User: The target is Cupin, from Streptomycetaceae.

Target sequence: MHVKTATGDELIRKNGCDIRQLYPWDGVVTPPWNSTLCSIRPTESSTPHGHDTDETFIFVSGRGRARVADEERDVVPGDVIYIPHGTDHIVTNVSADEPLTFVSIYWLQPAQ

Starting nanobody: EVQLVESGGRLVRTGGSLRLSCAASGLTVSSYEMSWFRQAPGKEREVVADIDPNRSLPWHADFVKGRFTISRDNAKNTVYLQMNSLKPEDTAVYYCARYTNTPSGYRVHWGQGTQVTVSS

Here is the predicted structure of the unmutated complex.
């Protein structure tokens, strides 16, 4: 069993989020995808952006609102959204006092 | 042991250009994610640009997009930040950074920093 506890992780401010890497995991496993844990401070939003990777967000705690291209909805813990590569997206924390936390998993499309 | 040494920071006028260098030893820059951060007085350290072998294209923060470009020279084991159209708001200490993600935790490893000052 390989375990990494959150108490050892530093947080990096990027794209309007506090992030820490989950995968790849040095000396343990490098899966064919990458993953981060992202947290948005109360009332804040991620910056609008798109990536050359496909992404999925899995919401863990808090409450928010996600916009992907021209579509927008509320998001709550347990929700999963898929963001195709090259698609602009914004996630907003609608809580005044609690962080919105989600797992991001992203990967490059296979060459074809 | 990994060392990151930044250089090239100096005083420049508004609208000027400057290139920062980050010479690395103890790691191969082409194999790892590398970033430039900056910290202005009284502000949090913020990421400016990132180059990651697991993505096709470098990333740049919106506040520098079109003006700054991160790149690397694998033969010199060096990461660069080309800064054009400099503004007084770009005044900060600039840091090269690399990352580890081990069982002991996710960590950022900083160089010593290089001061960039943009005058009116």
């Amino acid at each position: 069993m390989h375990v990494k506890t959150a108490t050892g992780d530093e947080l990096i401010r990027k794209n309007g989020c506090d992030i820490r890497q989950l995968y790849p995991w040095d000396g343990v496993v490098t899966p064919p995808w990458n993953s981060t844990l992202c947290s948005i401070r109360p009332t804040e939003s991620s910056t609008p952006h798109g990536h050359d990777t496909d992404e999925t967000f899995i919401f863990v705690s808090g409450r928010g609102r996600a916009r992907v291209a021209d579509e927008e909805r509320d998001v709550v813990p347990g929700d999963v959204i898929y963001i195709p590569h090259g698609t602009d997206h914004i996630v907003t924390n609608v809580s005044a006092d609690e962080p919105l936390t989600f797992v991001s998993i992203y990967w490059l499309q296979p060459a074809q | 042991e990994v060392q990151l040494v930044e250089s090239g920071g100096r005083l420049v006028r508004t609208g000027g250009s400057l290139r920062l260098s980050c010479a690395a030893s103890g790691l191969t820059v082409s194999s790892y994610e590398m970033s430039w951060f900056r910290q202005a007085p009284g502000k949090e350290r913020e990421v400016v640009a990132d180059i990651d072998p697991n993505r096709s294209l470098p990333w740049h923060a919106d506040f520098v997009k079109g003006r700054f470009t991160i790149s690397r020279d694998n033969a010199k084991n060096t990461v660069y930040l080309q800064m054009n159209s400099l503004k007084p708001e770009d005044t900060a200490v600039y840091y090269c950074a690399r990352y580890t993600n081990t069982p002991s935790g996710y960590r950022v490893h900083w160089g010593q920093g290089t001061q960039v000052t943009v005058s009116s």

Advisor: All structures and outcomes discussed here are computed predictions, not laboratory measurements.

User: The first mutant combines Y99F, T100Y, N101H and T102Q in CDR3. Y99 rests on target I12, and the threonines only graze the surface. N101 hydrogen-bonds to target K4 and the backbone of L22, P24 and D26. What happens?

Advisor: The calculation strongly disfavors it, and no reliable binding pose emerges. Histidine may not fit asparagine's hydrogen-bond network, but no single swap can be blamed.

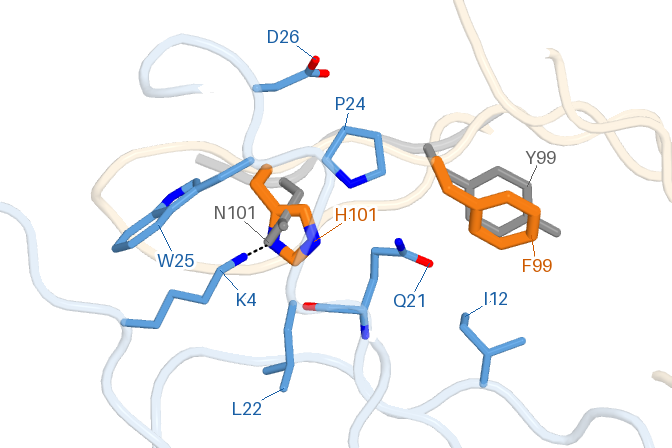
N101H and Y99F are shown with old side chains in gray, new ones in orange, and target residues including K4, I12 and D26 in blue. In every panel, a dashed line is a polar contact in that particular model; the text goes by what most predictions agree on, which may be fewer bonds.

User: What about V29S in CDR1, where valine has no lasting contact with the target?

Advisor: The modelled interaction gets stronger, so V29S joins the parent sequence. Serine makes no steady contact either. Binder N101 now leans on target W25, while some contacts lapse, including binder W59's hydrogen bond to target N15. Any benefit is probably indirect.

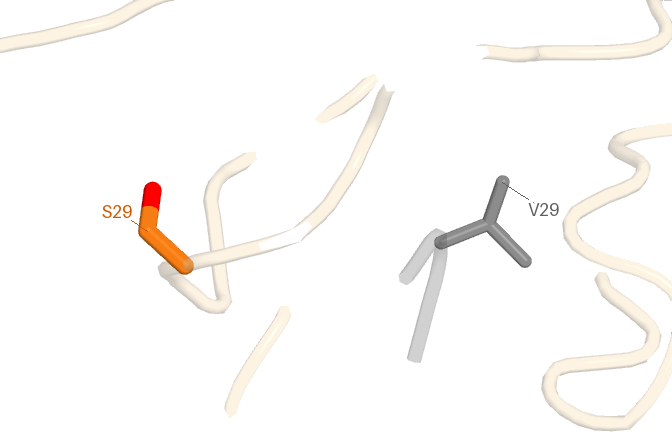
V29S is shown with the old binder overlaid on the new pose and no target residue nearby.

User: Next come S30Y, N54Y, Y99E and N101H. S30 hydrogen-bonds to target D26, N54 brushes target N34, Y99 lies against target I12, and N101 holds its polar network.

Advisor: The modelled interface deteriorates sharply, leaving no dependable pose. A charge beside greasy target I12 and the loss of asparagine's bonds are both plausible causes.

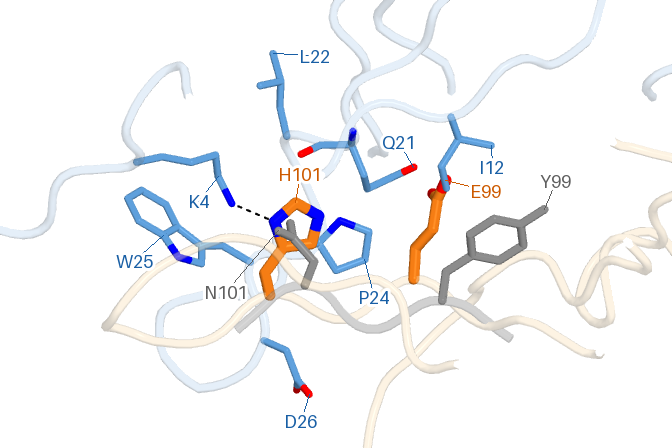
N101H and Y99E appear near target K4, I12 and D26.

User: And Y106M alone? This CDR3 tyrosine sits against target D9, R20 and Q21, and its backbone bonds to target D9 and E10.

Advisor: It is expected to hurt a great deal. Methionine keeps those contacts, and binder Y32 even gains bonds to target D26, so the contacts don't explain the drop. Perhaps a flat ring fills this site better than a flexible chain.

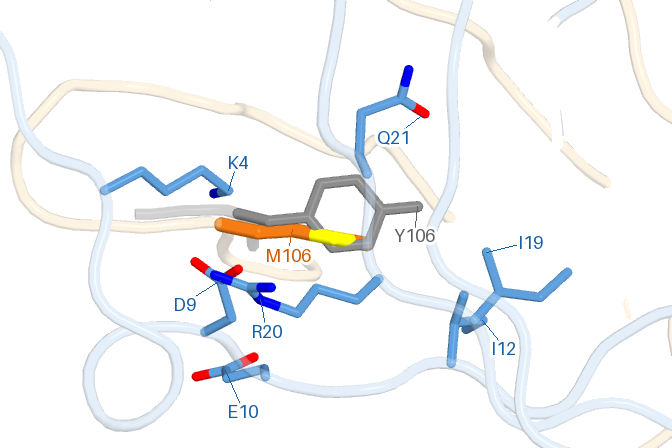
Y106M is shown among target D9, E10, R20 and Q21.

User: How does V108R fare? This CDR3 valine bonds through its backbone to target E10.

Advisor: The modelled interaction gets much weaker, and the nanobody's placement becomes uncertain. Despite the nearby acid, a long charged side chain may fit poorly beside target I12.

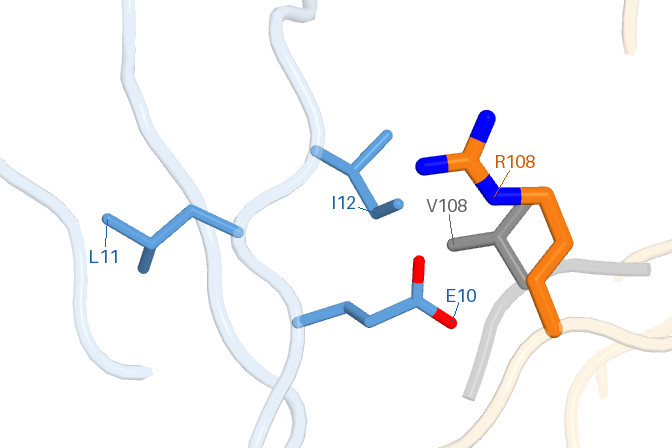
V108R appears beside target E10, L11 and I12.

User: Consider E33R, L57Y, W59S and N101R. E33 forms a salt bridge with target K14, L57 skims target H51 and D52, W59 covers target N15, H49 and G50, and N101 bonds to target K4 and the P24 loop.

Advisor: This is expected to be a far weaker binder, with no trustworthy pose. Reversing a charge beside target K14 could cause repulsion, though losing the tryptophan or asparagine could matter as much.

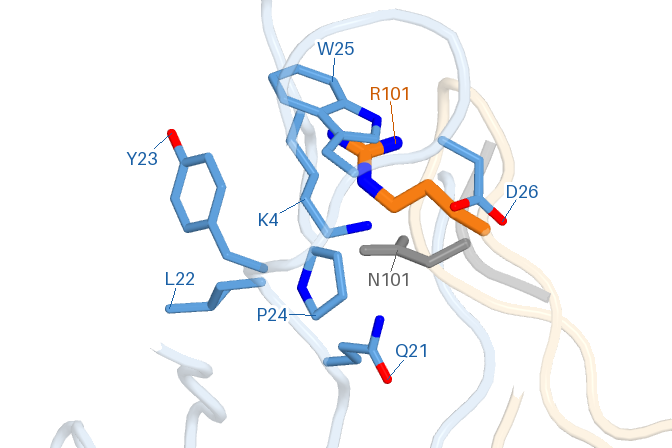
N101R is overlaid on the earlier pose, near target K4, P24 and D26.

User: What of E33D, S35E, P103F and Y106K? E33 pairs with target K14, which S35 only grazes. P103 touches target V28, and Y106 lies on target D9, R20 and Q21.

Advisor: The set is heavily disfavored by the calculation, which settles on no clear pose. Losing the aromatic ring would fit the Y106M result, but the other swaps cloud the picture.

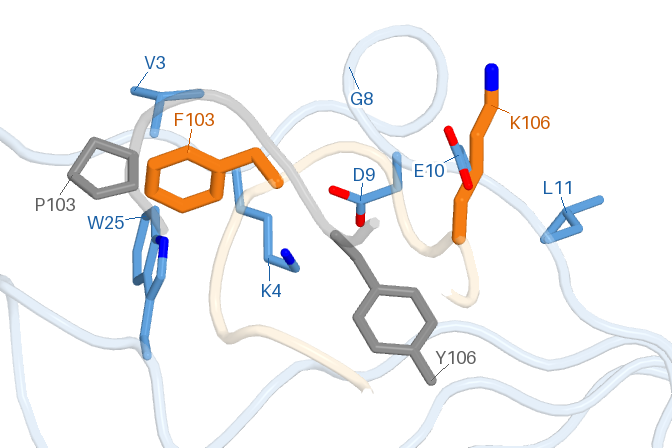
Y106K and P103F are overlaid on the earlier pose, near target K4, D9, E10 and W25.

User: Take L57F in CDR2, where leucine just reaches target H51 and D52.

Advisor: The modelled interaction is essentially unchanged, so the parent sequence keeps leucine. Phenylalanine rests on target D52, and binder N54 and S56 gain hydrogen bonds to target N34 and D52, respectively. There seems to be room for a ring but little reward.

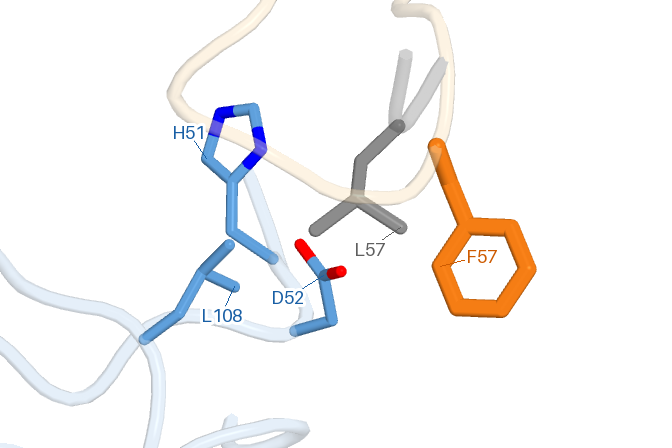
L57F is shown with target H51, D52 and L108.

User: What about V108I, at the valine whose backbone bonds to target E10?

Advisor: The modelled interface deteriorates greatly. Isoleucine keeps that bond and valine's contact with target I12. Binder N101 loses its packing against target W25, while other CDR3 contacts appear. These shifts don't explain so large a loss, though the extra bulk may nudge the loop.

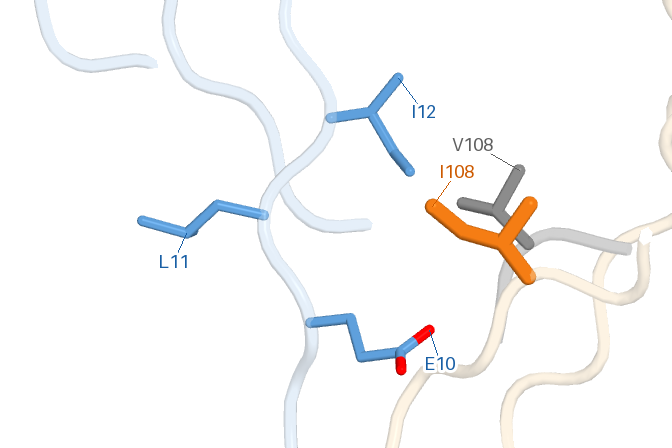
V108I appears next to target E10, L11 and I12.

User: Now S30I, D50N, L57D and R107A. S30 bonds to target D26, D50 pairs with target K14, L57 brushes target H51 and D52, and R107 bonds to target G8's backbone and touches target E10.

Advisor: Together they are expected to hurt badly, and no convincing pose remains. Removing several polar partners at once is a likely reason, although their shares can't be separated.

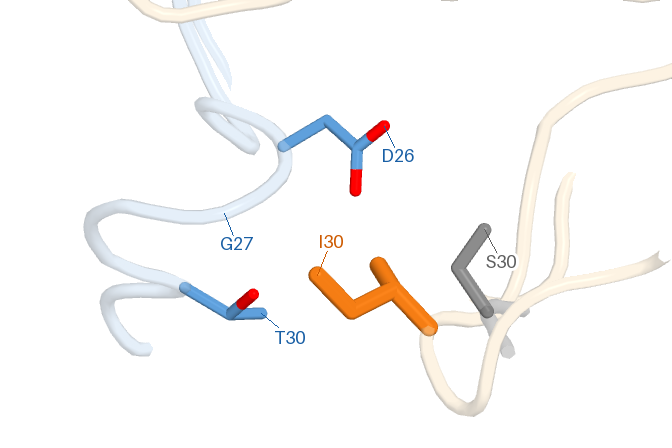
S30I is shown near target D26, G27 and T30.

User: How about N54P, P58I, Y99L and P103A? N54 grazes target N34, P58 has no stable contact, Y99 meets target I12, and P103 meets target V28.

Advisor: The modelled interface improves, and all four enter the parent sequence. P54 and I58 make no steady contact, L99 skims target I12, and A103 skims target V3, K4 and W25. Framework E46 and V47 now engage target R13, V47 through a backbone hydrogen bond, and binder R55 reaches target P24. Binder E33 and D50 lose their salt bridges to target K14. The nanobody seems to settle differently, with no one swap clearly responsible.

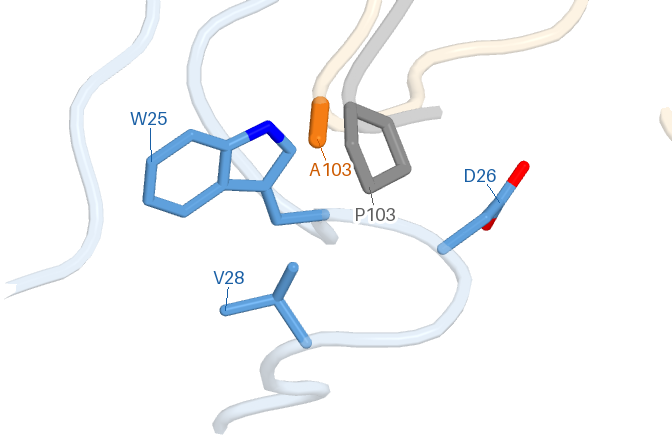
P103A appears with target W25, D26 and V28.

User: What does D52E do? This CDR2 aspartate has no persistent target contact.

Advisor: It is favored by the calculation and is carried forward. Glutamate forms a salt bridge with target K14, hydrogen-bonds to target N34 and Y106, and lies against that tyrosine. Binder D50 also regains its bridge to K14. The extra methylene probably lets the same charge reach partners that aspartate cannot.

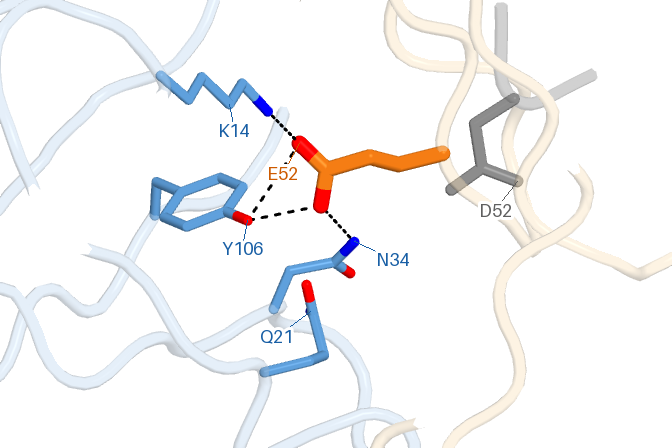
D52E is shown among target K14, N34 and Y106.

User: And L57G? In the current parent sequence, leucine nestles against target T53, Y106 and L108.

Advisor: The modelled interaction gets weaker, so leucine stays. Glycine loses that packing, and binder E52 and P53 lose their hydrogen bonds to target N34. Leucine's bulk probably both covers this patch and steadies CDR2.

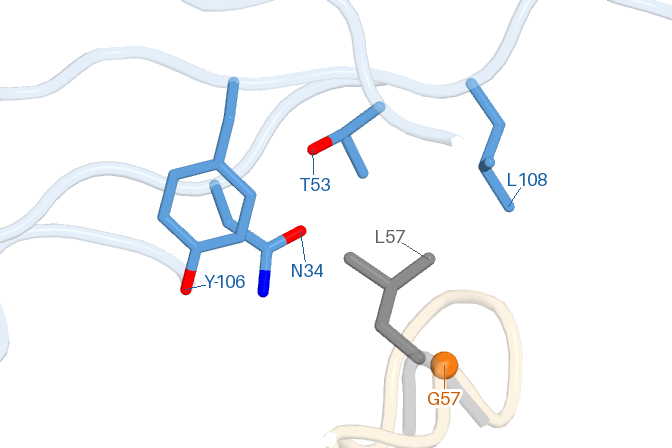
L57G appears near target N34, T53, Y106 and L108.

User: What about S104E in CDR3, where serine lightly touches target G8?

Advisor: It is expected to make no real difference and isn't kept. Glutamate also only grazes G8, apparently finding no partner for its charge.

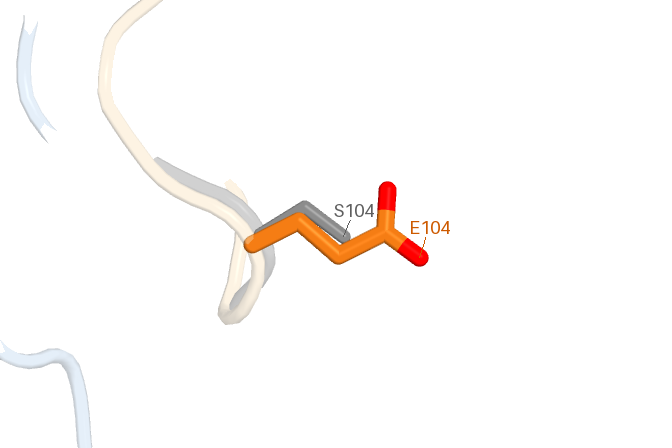
S104E is shown with no target residue close enough to draw.

User: Next are L99W, T100S, N101H and R107G. L99 rests on target I12, T100 brushes target D26, N101 bonds to target K4 and the P24 loop, and R107 contacts target G8 and E10.

Advisor: A much weaker binder is expected, without a credible pose. Disrupting the N101 network is again a suspect, alongside crowding by tryptophan and added flexibility from glycine.

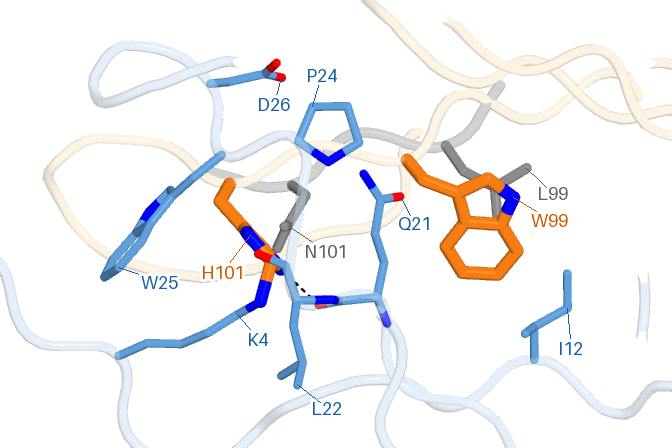
N101H and L99W appear near target K4, I12 and D26.

User: And W59Y, L99W, N101I and V108S? W59 lies on target K14 and N15, L99 lies on target I12, N101 holds the same network, and V108's backbone bonds to target E10.

Advisor: The calculation strongly disfavors this mutant and cannot place it reliably. Isoleucine cannot make asparagine's side-chain hydrogen bonds, which may contribute, but its effect isn't isolated.

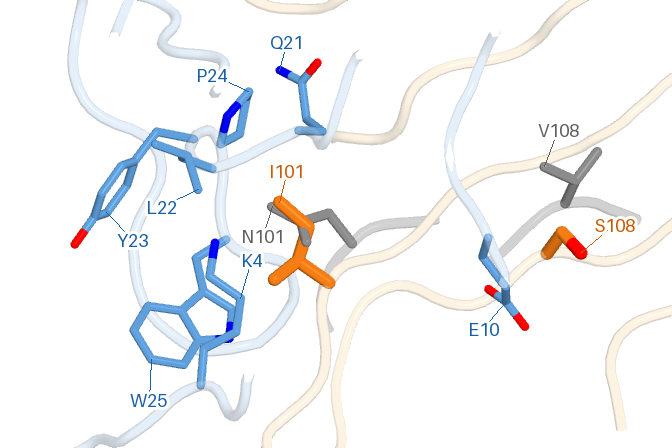
N101I and V108S are shown with target K4, E10, Q21 and P24.

User: Which design comes out best overall?

Advisor: The one carrying V29S, D52E, N54P, P58I, Y99L and P103A. It is expected to be a far stronger binder than the start, and its interface is predicted with confidence.

Final sequence: EVQLVESGGRLVRTGGSLRLSCAASGLTSSSYEMSWFRQAPGKEREVVADIEPPRSLIWHADFVKGRFTISRDNAKNTVYLQMNSLKPEDTAVYYCARLTNTASGYRVHWGQGTQVTVSS

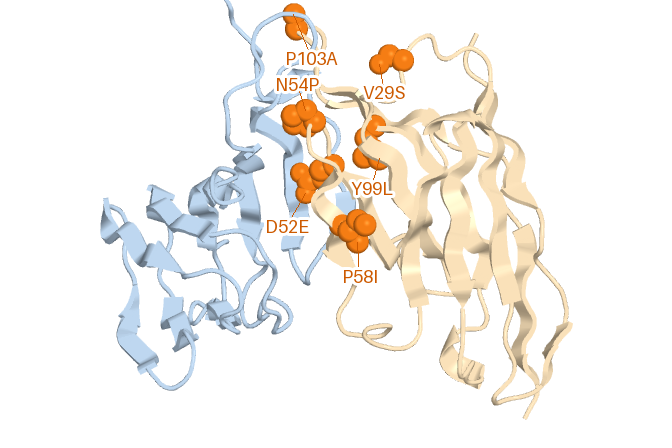
The final complex shows the target in pale blue and the binder in pale orange, with changed side chains as orange spheres.

User: What does this target want from a binder?

Advisor: In CDR2, the predictions favor acids at 50 and 52 facing target K14, with glutamate's reach at 52. They also favor hydrophobic bulk at 57 against target T53, Y106 and L108. Binder W59 covers target K14 and N15, while binder F37, V47 and L99 surround target I12 with nonpolar side chains.

In CDR3, they favor tyrosine at 106 and valine at 108, whose backbones bond to target E10, with binder R107 bonding to target G8. The small amide of N101 appears to suit target K4 and the P24 loop, although it is only ever replaced alongside other swaps.

The predictions argue against glycine at 57, methionine at 106, larger residues at 108, and combined swaps that strip away the polar anchors.